# Fitting a nanobody to an archaeal arginine decarboxylase

A tryptophan sits on a β-strand of arginine decarboxylase from Halobacteriales, offering a broad aromatic face to a binding partner. Around it lie more strands, some loops and a helix with charges of both signs. This patch is our target, and the binder is a 120-residue nanobody.

Target sequence, possibly one domain of the enzyme: MLECDVCRDRQFTVIRIVWGTGRASTPKASFDVALAAANVHQYNLRRLSSVIPAGVTVEEVGRAPDLGPTGGALDAVLARQTSQPGTRAAAGLAWARGDDGTGIFYEEEHHDPATVRERLAAGIERGCELRGIDATSPDTCVVTADPEPEAYTTAVAAAVYGESERLC

Starting nanobody: EVQLVESGGGLVQPGGSLRLSCTTSTSIYKLDYMGWYRQAPGKQRELVASIYGDGSTKYADSMKGRFTISRDNARNTVFLEMNNLTTEDTAVYYCNALLTGPGGRVKDYWGQGTQVTVSS

In silico complex, binder last:
């Protein structure tokens, strides 16, 4: 009876789609800049596979609001492309929901944004078939960063599940 | 708010040729990508040809040199030249463009499509 009270404290109602791009002299720094553009660089990201639980909304916000303590864990489906100097980066998400409110994200990354879009379309279609979801127009978010001759370039799109949770 | 308008579709005999046009409401140099896609009844939309902002092109393998994508910068128009047409080329042909917006987010734009029918 009292043990179920802890379960209610961990529910969330929103998945936020955030995105960003970044450039830097090292691969990790370019990714950090891309996360900063999405305002999620202060969290420890835990990669989720792809499933959307029933009862949540998906909101496309671009930049996250303050999601809780710095250094906390933040669950996300993450598309990330870090490209060599002189090469474009692109990353994206596609998602769809079934009648029961559950759904699926697909993530893809490539240097060419049209390739990301094509792979997302093929992937989400197969993912919907596998799950019996009838989605004729899945939602998408594709992000691209222009190449820089002497910098690494990163594109990020992420579906952030709820808020940051303290790790300690 | 990019608008794309296709034209040049119609009825043609097998072995014939058509030239499709896609006119944009914005300068084609501002678009990161333009492509032609097609969709036959009961089939999924498939890539036919692409042209990127840097002028490079890409074709679906099944086109085998029969189709050519090109652009006229002065008229904000992208063309698809289709030669040696067969009944398998019957489909609605769509023009597509990608424009990069705030934060790097790409936005898709699609025309309404133009019907191509290859029939004797």
């Amino acid at each position: 009876m009292l043990e179920c009270d802890v379960c209610r404290d961990r529910q969330f109602t929103v998945i936020r789609i955030v995105w960003g791009t970044g450039r830097a002299s090292t691969p990790k720094a370019s990714f950090d800049v891309a996360l900063a553009a999405a305002n999620v660089h202060q969290y420890n990201l835990r990669r989720l596979s792809s499933v959307i639980p029933a009862g949540v909304t998906v909101e496309e916000v671009g930049r996250a609001p303050d999601l809780g303590p710095t250094g906390g864990a933040l669950d996300a489906v993450l598309a990330r492309q870090t490209s060599q100097p002189g090469t474009r980066a692109a990353a994206g998400l596609a998602w769809a929901r079934g009648d029961d409110g559950t759904g699926i994200f697909y993530e893809e990354e490539h240097h060419d944004p049209a390739t990301v879009r094509e792979r997302l379309a093929a992937g989400i279609e197969r993912g919907c078939e596998l799950r019996g979801i009838d989605a004729t127009s899945p939602d998408t978010c594709v992000v691209t960063a222009d190449p820089e001759p002497e910098a690494y370039t990163t594109a990020v799109a992420a579906a952030v599940y709820g808020e940051s949770e303290r790790l300690c | 708010e990019v608008q794309l308008v296709e034209s040049g579709g119609g009825l043609v005999q097998p072995g014939g040729s058509l030239r499709l046009s896609c006119t944009t409401s914005t300068s084609i140099y501002k678009l990161d990508y333009m492509g032609w896609y097609r969709q036959a009844p009961g089939k999924q939309r498939e890539l036919v040809a692409s042209i990127y902002g840097d002028g490079s092109t890409k074709y679906a393998d099944s086109m085998k040199g029969r189709f050519t994508i090109s652009r006229d910068n002065a008229r904000n128009t992208v063309f698809l030249e289709m030669n040696n047409l067969t009944t398998e080329d019957t489909a609605v042909y769509y023009c597509n463009a990608l424009l990069t917006g705030p934060g790097g987010r790409v936005k898709d734009y699609w025309g309404q499509g133009t019907q191509v029918t290859v029939s004797s």

All structures and binding changes here are computed, and none is confirmed by measurement. Numbering runs sequentially along each chain, with no antibody scheme.

In the starting model, the nanobody's CDR3 loop pairs its backbone with the target strand at Val142 and Thr144, while its Arg105 lies against target Trp19. Other binder residues meet the helix at Ala114 and Arg117. Each mutant is made from, and compared with, the best design so far, called the template.

## 1. p.Tyr52Glu + p.Arg105Ile + p.Val106Ile

As far as binding the target goes, this trio is predicted to be strongly detrimental. No reliable complex emerges. In the template, CDR2's Tyr52 hydrogen-bonds to target Asp112, Arg105 forms a salt bridge with target Glu60, and Val106 pairs with the target strand. Glutamate could repel Asp112, and isoleucine cannot keep the salt bridge, but the blame can't be divided.

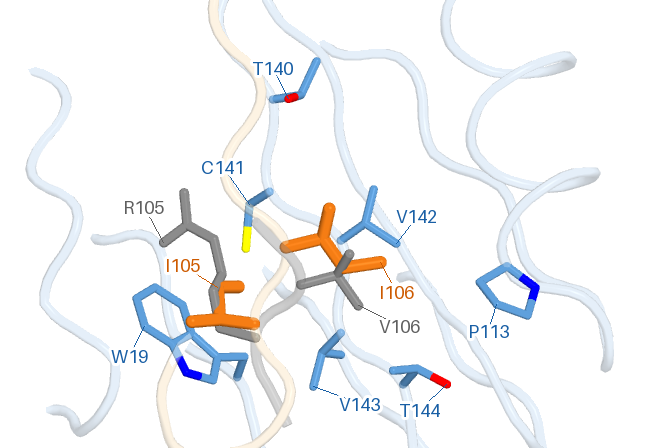
p.Arg105Ile and p.Val106Ile near target Trp19 and Thr140 to Thr144, with old side chains in gray, new ones in orange and target residues in blue. Each close-up shows one of several predicted models, with close polar atoms joined by dashes; the text follows the consensus of the predictions, so the two can differ.

## 2. p.Gly104Met

The computed binding outlook for p.Gly104Met is strongly negative. Gly104, in CDR3, makes a backbone hydrogen bond with target Thr144, and with methionine the nanobody finds no convincing position. A long side chain may be hard to fit where the backbones run so close.

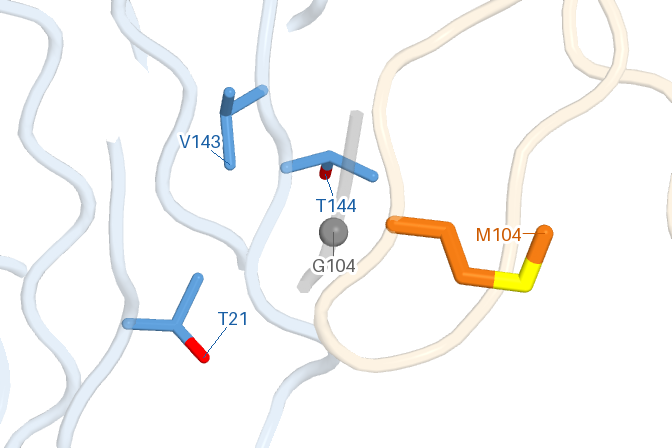
p.Gly104Met beside target Thr21, Val143 and Thr144.

## 3. p.Gly103Leu + p.Arg105Trp

The predicted interaction between the target and this variant suffers badly. Binder Gly103 only grazes the target, whereas Arg105 rests on Trp19 and Cys141 and bonds to Glu60 and the Thr140 backbone. Tryptophan supplies surface but no charge, and leucine may stiffen the loop. Either could explain the lack of a dependable model.

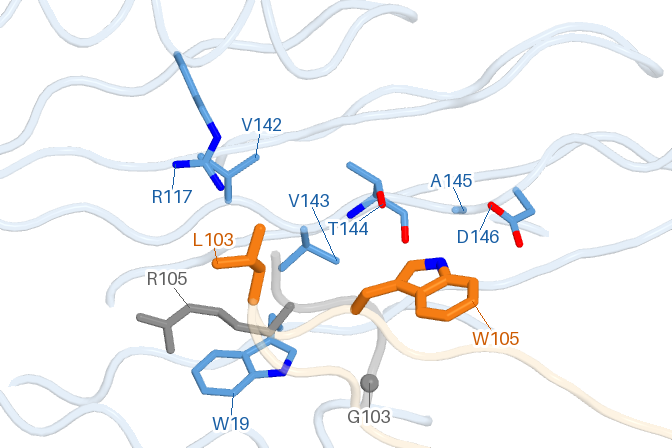
p.Arg105Trp and p.Gly103Leu near target Trp19 and Val142 to Asp146.

## 4. p.Ile28Val + p.Tyr33Phe + p.Tyr52Arg

Looking at these substitutions, the predicted binding verdict is favorable. Where Tyr52 met target Asp112 alone, Arg52 forms salt bridges with Asp112 and Glu118 and hydrogen-bonds to Thr115. A long cation seems well matched to this acidic start of the helix.

In CDR1, Phe33 keeps the contact with target Ala114 and adds Arg117, while position 28 stays clear of the target. Binder Asp32 gains contact with target Pro113, though the Tyr37 hydrogen bond to target Arg117 goes. Arg52 is the tempting explanation, but it is not tested alone. All three substitutions enter the template.

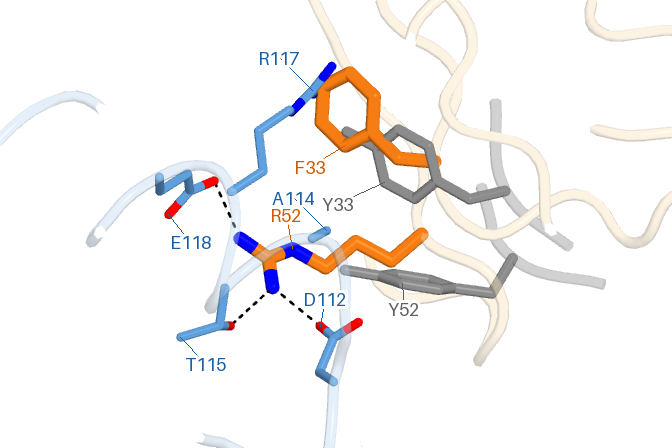
p.Tyr52Arg and p.Tyr33Phe facing target Asp112, Ala114, Thr115, Arg117 and Glu118.

## 5. p.Val106His

For binding, p.Val106His is expected to be very harmful. The template's Val106 nestles against target Pro113, Val142, Val143 and Thr144, between helix and strand. Histidine is larger and more polar, probably a poor fit for that spot, and yields no trustworthy complex.

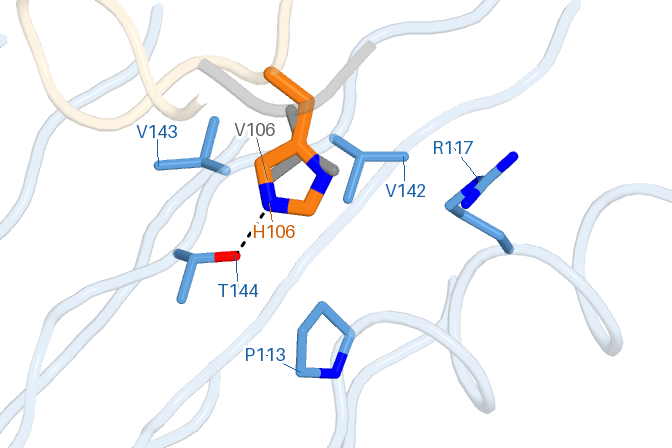
p.Val106His among target Pro113, Arg117 and Val142 to Thr144.

## 6. p.Gly103Glu + p.Arg105Asp

The predicted outlook for this pair is very poor. Binder Gly103 has no steady contact to lose, but Asp105 puts a negative charge where arginine paired with target Glu60. Repulsion is plausible, although the binding geometry is too uncertain to show it and Glu103 may contribute.

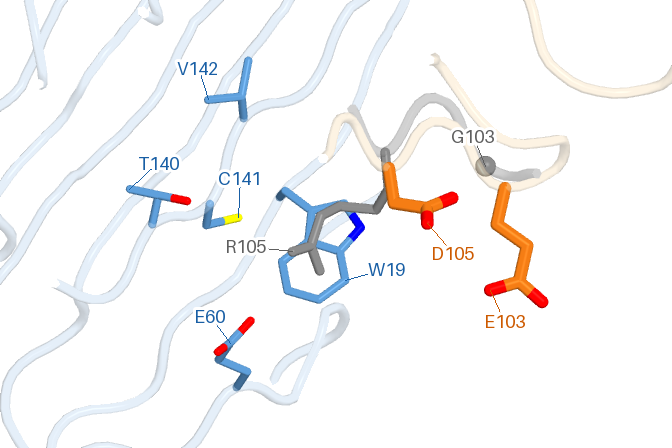
p.Arg105Asp and p.Gly103Glu, laid onto the template's pose, near target Trp19, Glu60 and Cys141.

## 7. p.Val106Tyr

The modelled interaction suffers greatly with p.Val106Tyr. Tyrosine keeps the backbone bond to target Val142 and reaches Arg117, but gives up Val143. Meanwhile, binder Lys30, Asp32 and Phe33 lose their packing against target Arg88, Pro113 and Ala114, respectively. The ring seems to fit only by nudging CDR1 away.

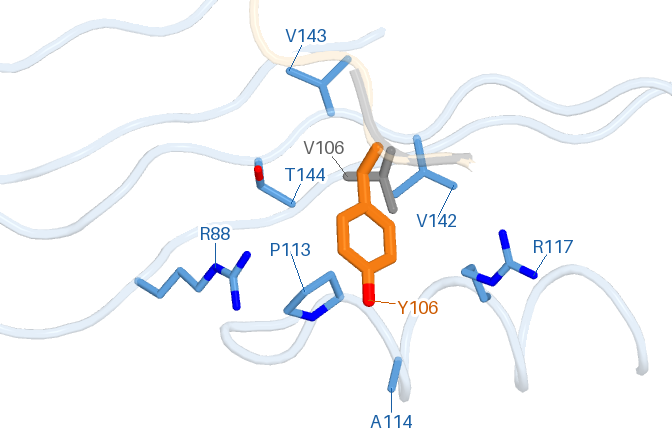
p.Val106Tyr with target Arg88, Pro113, Ala114, Arg117 and Val142 to Thr144.

## 8. p.Phe33Tyr + p.Gly104Asp

Here the computed binding verdict is neutral. Binder Tyr33 touches target Ala114 and Arg117 just as phenylalanine does. Asp104 preserves the backbone bond to target Thr144 and adds a hydrogen bond and packing with Thr21. Position 104 can evidently hold a short side chain, but the new contacts bring no net gain, and the template stays.

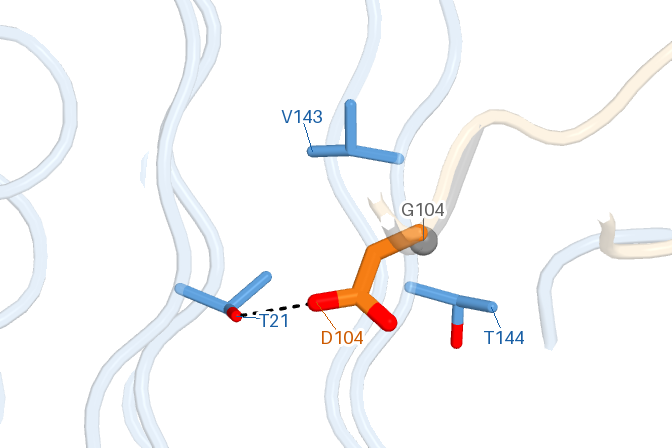
p.Gly104Asp beside target Thr21, Val143 and Thr144.

## 9. p.Asp32Ser + p.Arg52Asn + p.Asn96Asp

As far as predicted binding goes, this combination is detrimental. In CDR3, Asp96 turns a hydrogen bond with target Arg117 into a salt bridge. However, Ser32 drops the template's salt bridge to target Arg88, and Asn52 drops those to Asp112 and Glu118. Both short, neutral replacements merely brush the surface, which probably outweighs any gain at 96.

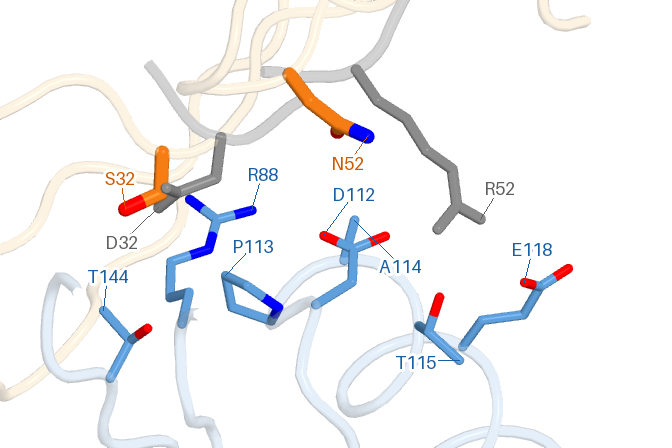
p.Arg52Asn and p.Asp32Ser near target Arg88, Asp112 and Glu118.

## 10. p.Val106Phe

The p.Val106Phe binding outlook is computed to be strongly negative. The nanobody no longer settles into a credible position. Phenylalanine is hydrophobic like valine, so alongside histidine and tyrosine it suggests that the space by target Pro113 and Val142 is too tight for a ring.

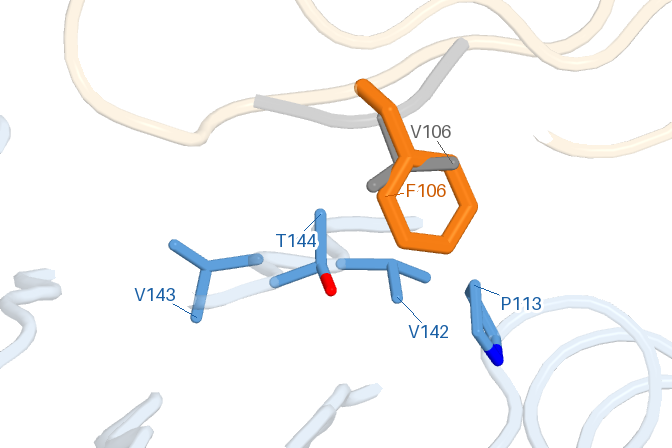
p.Val106Phe against target Pro113 and Val142 to Thr144.

## 11. p.Asp108Gly

The interaction between the target and the p.Asp108Gly variant is predicted to suffer. Asp108, late in CDR3, forms a salt bridge with target Arg117, and glycine makes no lasting contact. The missing charge is the simplest explanation, though added flexibility could also matter.

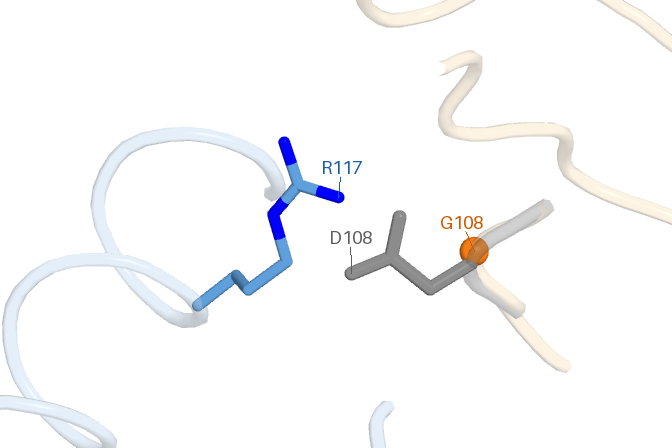
p.Asp108Gly opposite target Arg117.

## 12. p.Asp32Glu + p.Arg52Tyr + p.Val106Ile

Looking at this set, the modelled verdict is strongly unfavorable. Binder Glu32 retains aspartate's contacts with target Arg88 and Pro113. Tyr52 touches target Ala114 and hydrogen-bonds to Glu118, but cannot make arginine's salt bridges. Ile106 keeps the strand pairing yet loses Val143, and binder Phe33 slips off Ala114. Lost charge and extra bulk may both be involved.

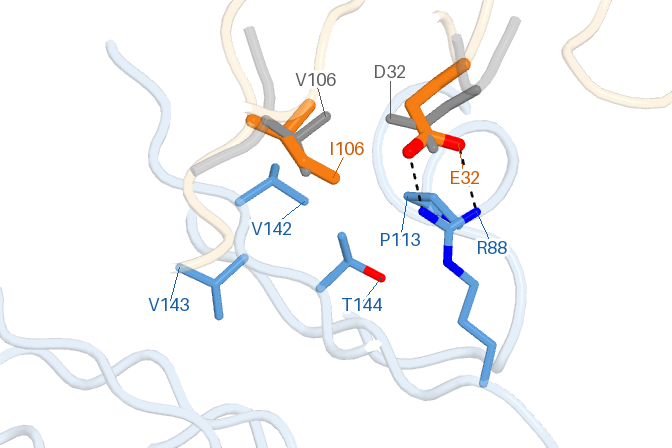
p.Val106Ile and p.Asp32Glu near target Arg88, Pro113 and Val142 to Thr144.

## 13. p.Asp108Tyr

In binding terms, p.Asp108Tyr is predicted to be highly detrimental. Tyrosine lies against target Arg117 in place of the salt bridge, and binder Phe33 loses its own contact with that arginine. This is a larger setback than glycine, perhaps because the ring both removes the charge and disturbs its neighbors.

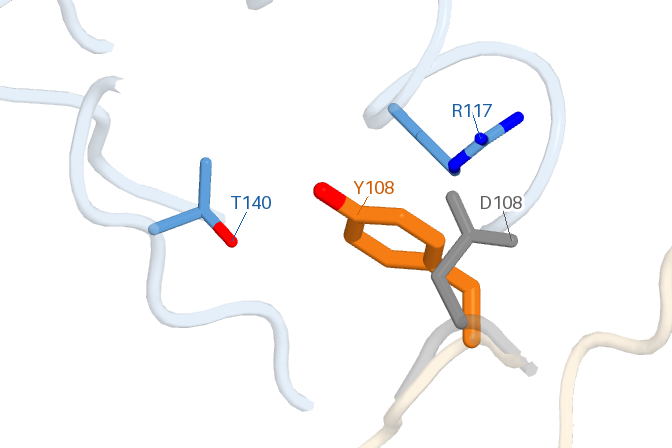
p.Asp108Tyr with target Arg117 and Thr140.

## 14. p.Asp32Ser

The expected binding outlook for p.Asp32Ser alone is negative. Serine only skims target Arg88 and Pro113, where aspartate had a salt bridge and close packing. Binder Arg52 also loses its hydrogen bond to target Thr115. The acid appears to help seat this side of the nanobody, and its loss could account for much of mutant 9's decline.

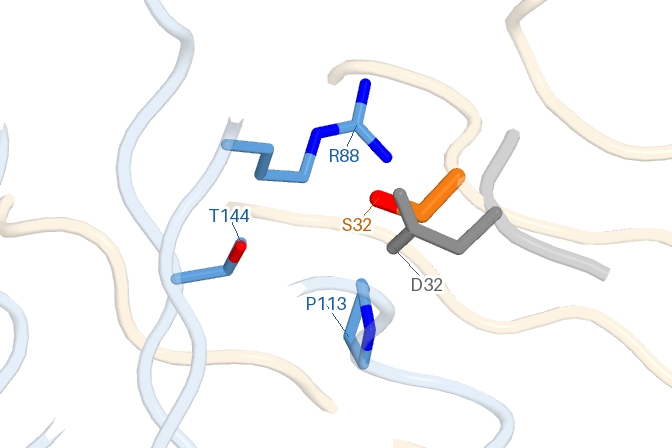
p.Asp32Ser near target Arg88, Pro113 and Thr144.

## 15. p.Arg52Tyr + p.Leu98Tyr + p.Gly104Trp

The computed interaction suffers severely in this variant, which has no well-defined bound position. Tyr52 removes the charge facing target Asp112 and Glu118. Tyr98 replaces a CDR3 leucine fitted against target Pro113, Ala114 and Arg117, and Trp104 brings bulk to the strand pairing. Any of these could be responsible.

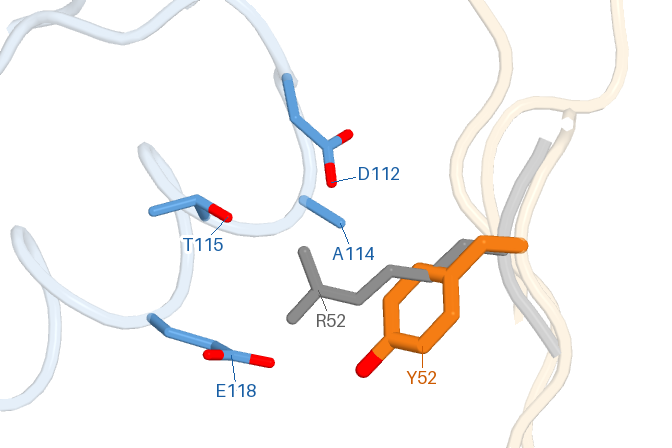
p.Arg52Tyr, laid onto the template's pose, near target Asp112, Ala114, Thr115 and Glu118.

## 16. p.Met34Val + p.Gly53Leu

For this pair, the predicted binding verdict is favorable. Neither original residue touches the target steadily, and CDR1's Val34 still doesn't. In CDR2, Leu53 now leans on target Arg88, while binder Lys30 leaves it. Replacing a like-charged neighbor with a hydrocarbon may suit that arginine, although binder Asp32 also ends up near the like charge of target Asp112. Val34 could be helping indirectly, so the credit is shared, and both join the template.

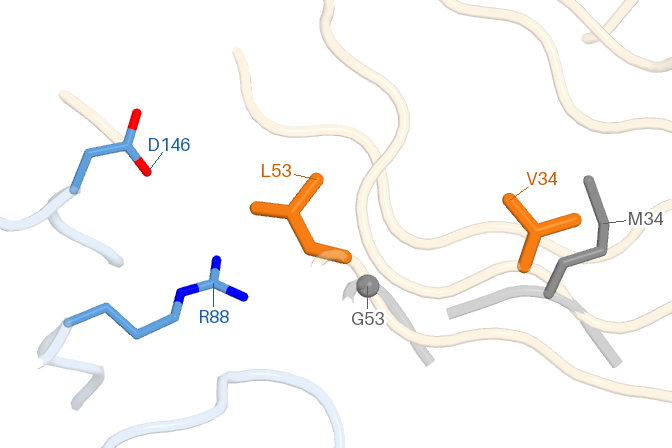
p.Gly53Leu and p.Met34Val with target Arg88 and Asp146.

## 17. p.Gly104Ala

As far as binding goes, p.Gly104Ala is predicted to be beneficial. Alanine keeps the backbone bond to target Thr144 and sets its methyl group against Val143. It improves on the template even though binder Lys30 loses a salt bridge to target Asp146 and Thr100 loses contact with Thr144. A methyl probably fills a small gap and steadies the strand, where methionine is too large. Ala104 is carried forward.

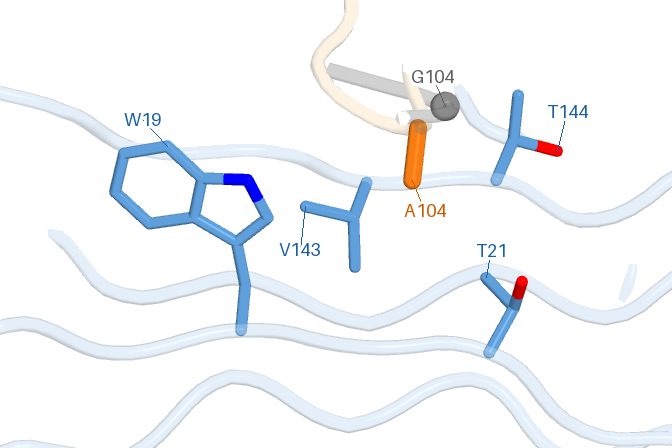
p.Gly104Ala among target Trp19, Thr21, Val143 and Thr144.

## 18. p.Phe33Trp + p.Arg52Pro + p.Arg105Ile

The computed outlook for this trio is strongly negative, with no reliable complex to inspect. Trp33 enlarges the ring facing the target helix. Pro52 and Ile105 remove the arginines that pair with target Asp112, Glu118 and Glu60, and proline may distort CDR2. The separate effects can't be untangled.

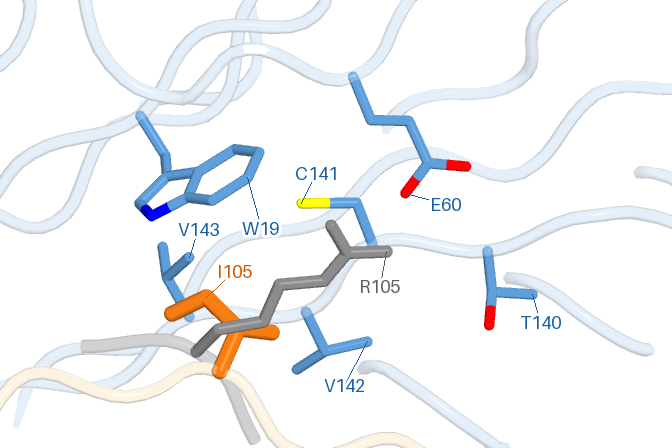
p.Arg105Ile, laid onto the template's pose, near target Trp19, Glu60 and Thr140 to Val143.

## What this target wants

The best design is mutant 17, carrying p.Ile28Val + p.Tyr33Phe + p.Met34Val + p.Tyr52Arg + p.Gly53Leu + p.Gly104Ala. Its interface is confidently modelled, and it is predicted to bind far better than the starting nanobody.

Final sequence: EVQLVESGGGLVQPGGSLRLSCTTSTSVYKLDFVGWYRQAPGKQRELVASIRLDGSTKYADSMKGRFTISRDNARNTVFLEMNNLTTEDTAVYYCNALLTGPGARVKDYWGQGTQVTVSS

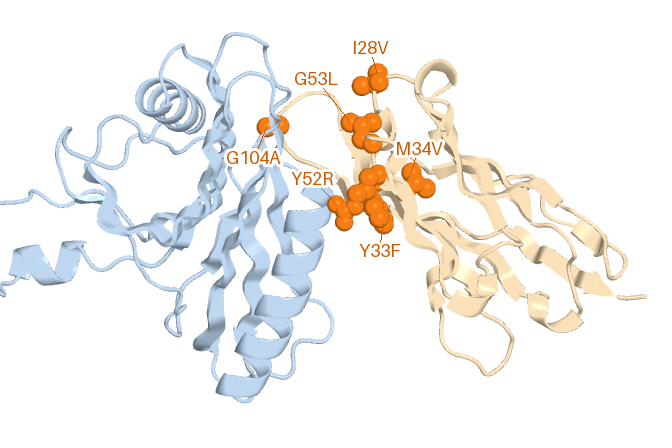
The final complex, with the target in pale blue, the binder in pale orange and side chains that differ from the start as orange spheres.

The predictions favor a CDR3 that pairs closely with the target strand at Val142 and Thr144, using alanine at binder position 104 and valine at 106. Between them, Arg105 covers target Trp19 and reaches Glu60. Every mutant replacing it is predicted to bind far worse, though always with other substitutions present.

Around the helix, the models favor complementary charge: binder Arg52 for target Asp112 and Glu118, Asp32 for Arg88, and Asp108, supported by Asn96, for Arg117. Binder Phe33 and Leu98 supply hydrophobic cover over Ala114 and Arg117. Leu53 and Val34 help as a pair, with their separate roles unresolved.

The predictions argue against rings at 106, long or bulky side chains at 104, and giving up the acids at 32 or 108. On this surface, they favor keeping the charge pairs and adding bulk near the strand only in very small steps.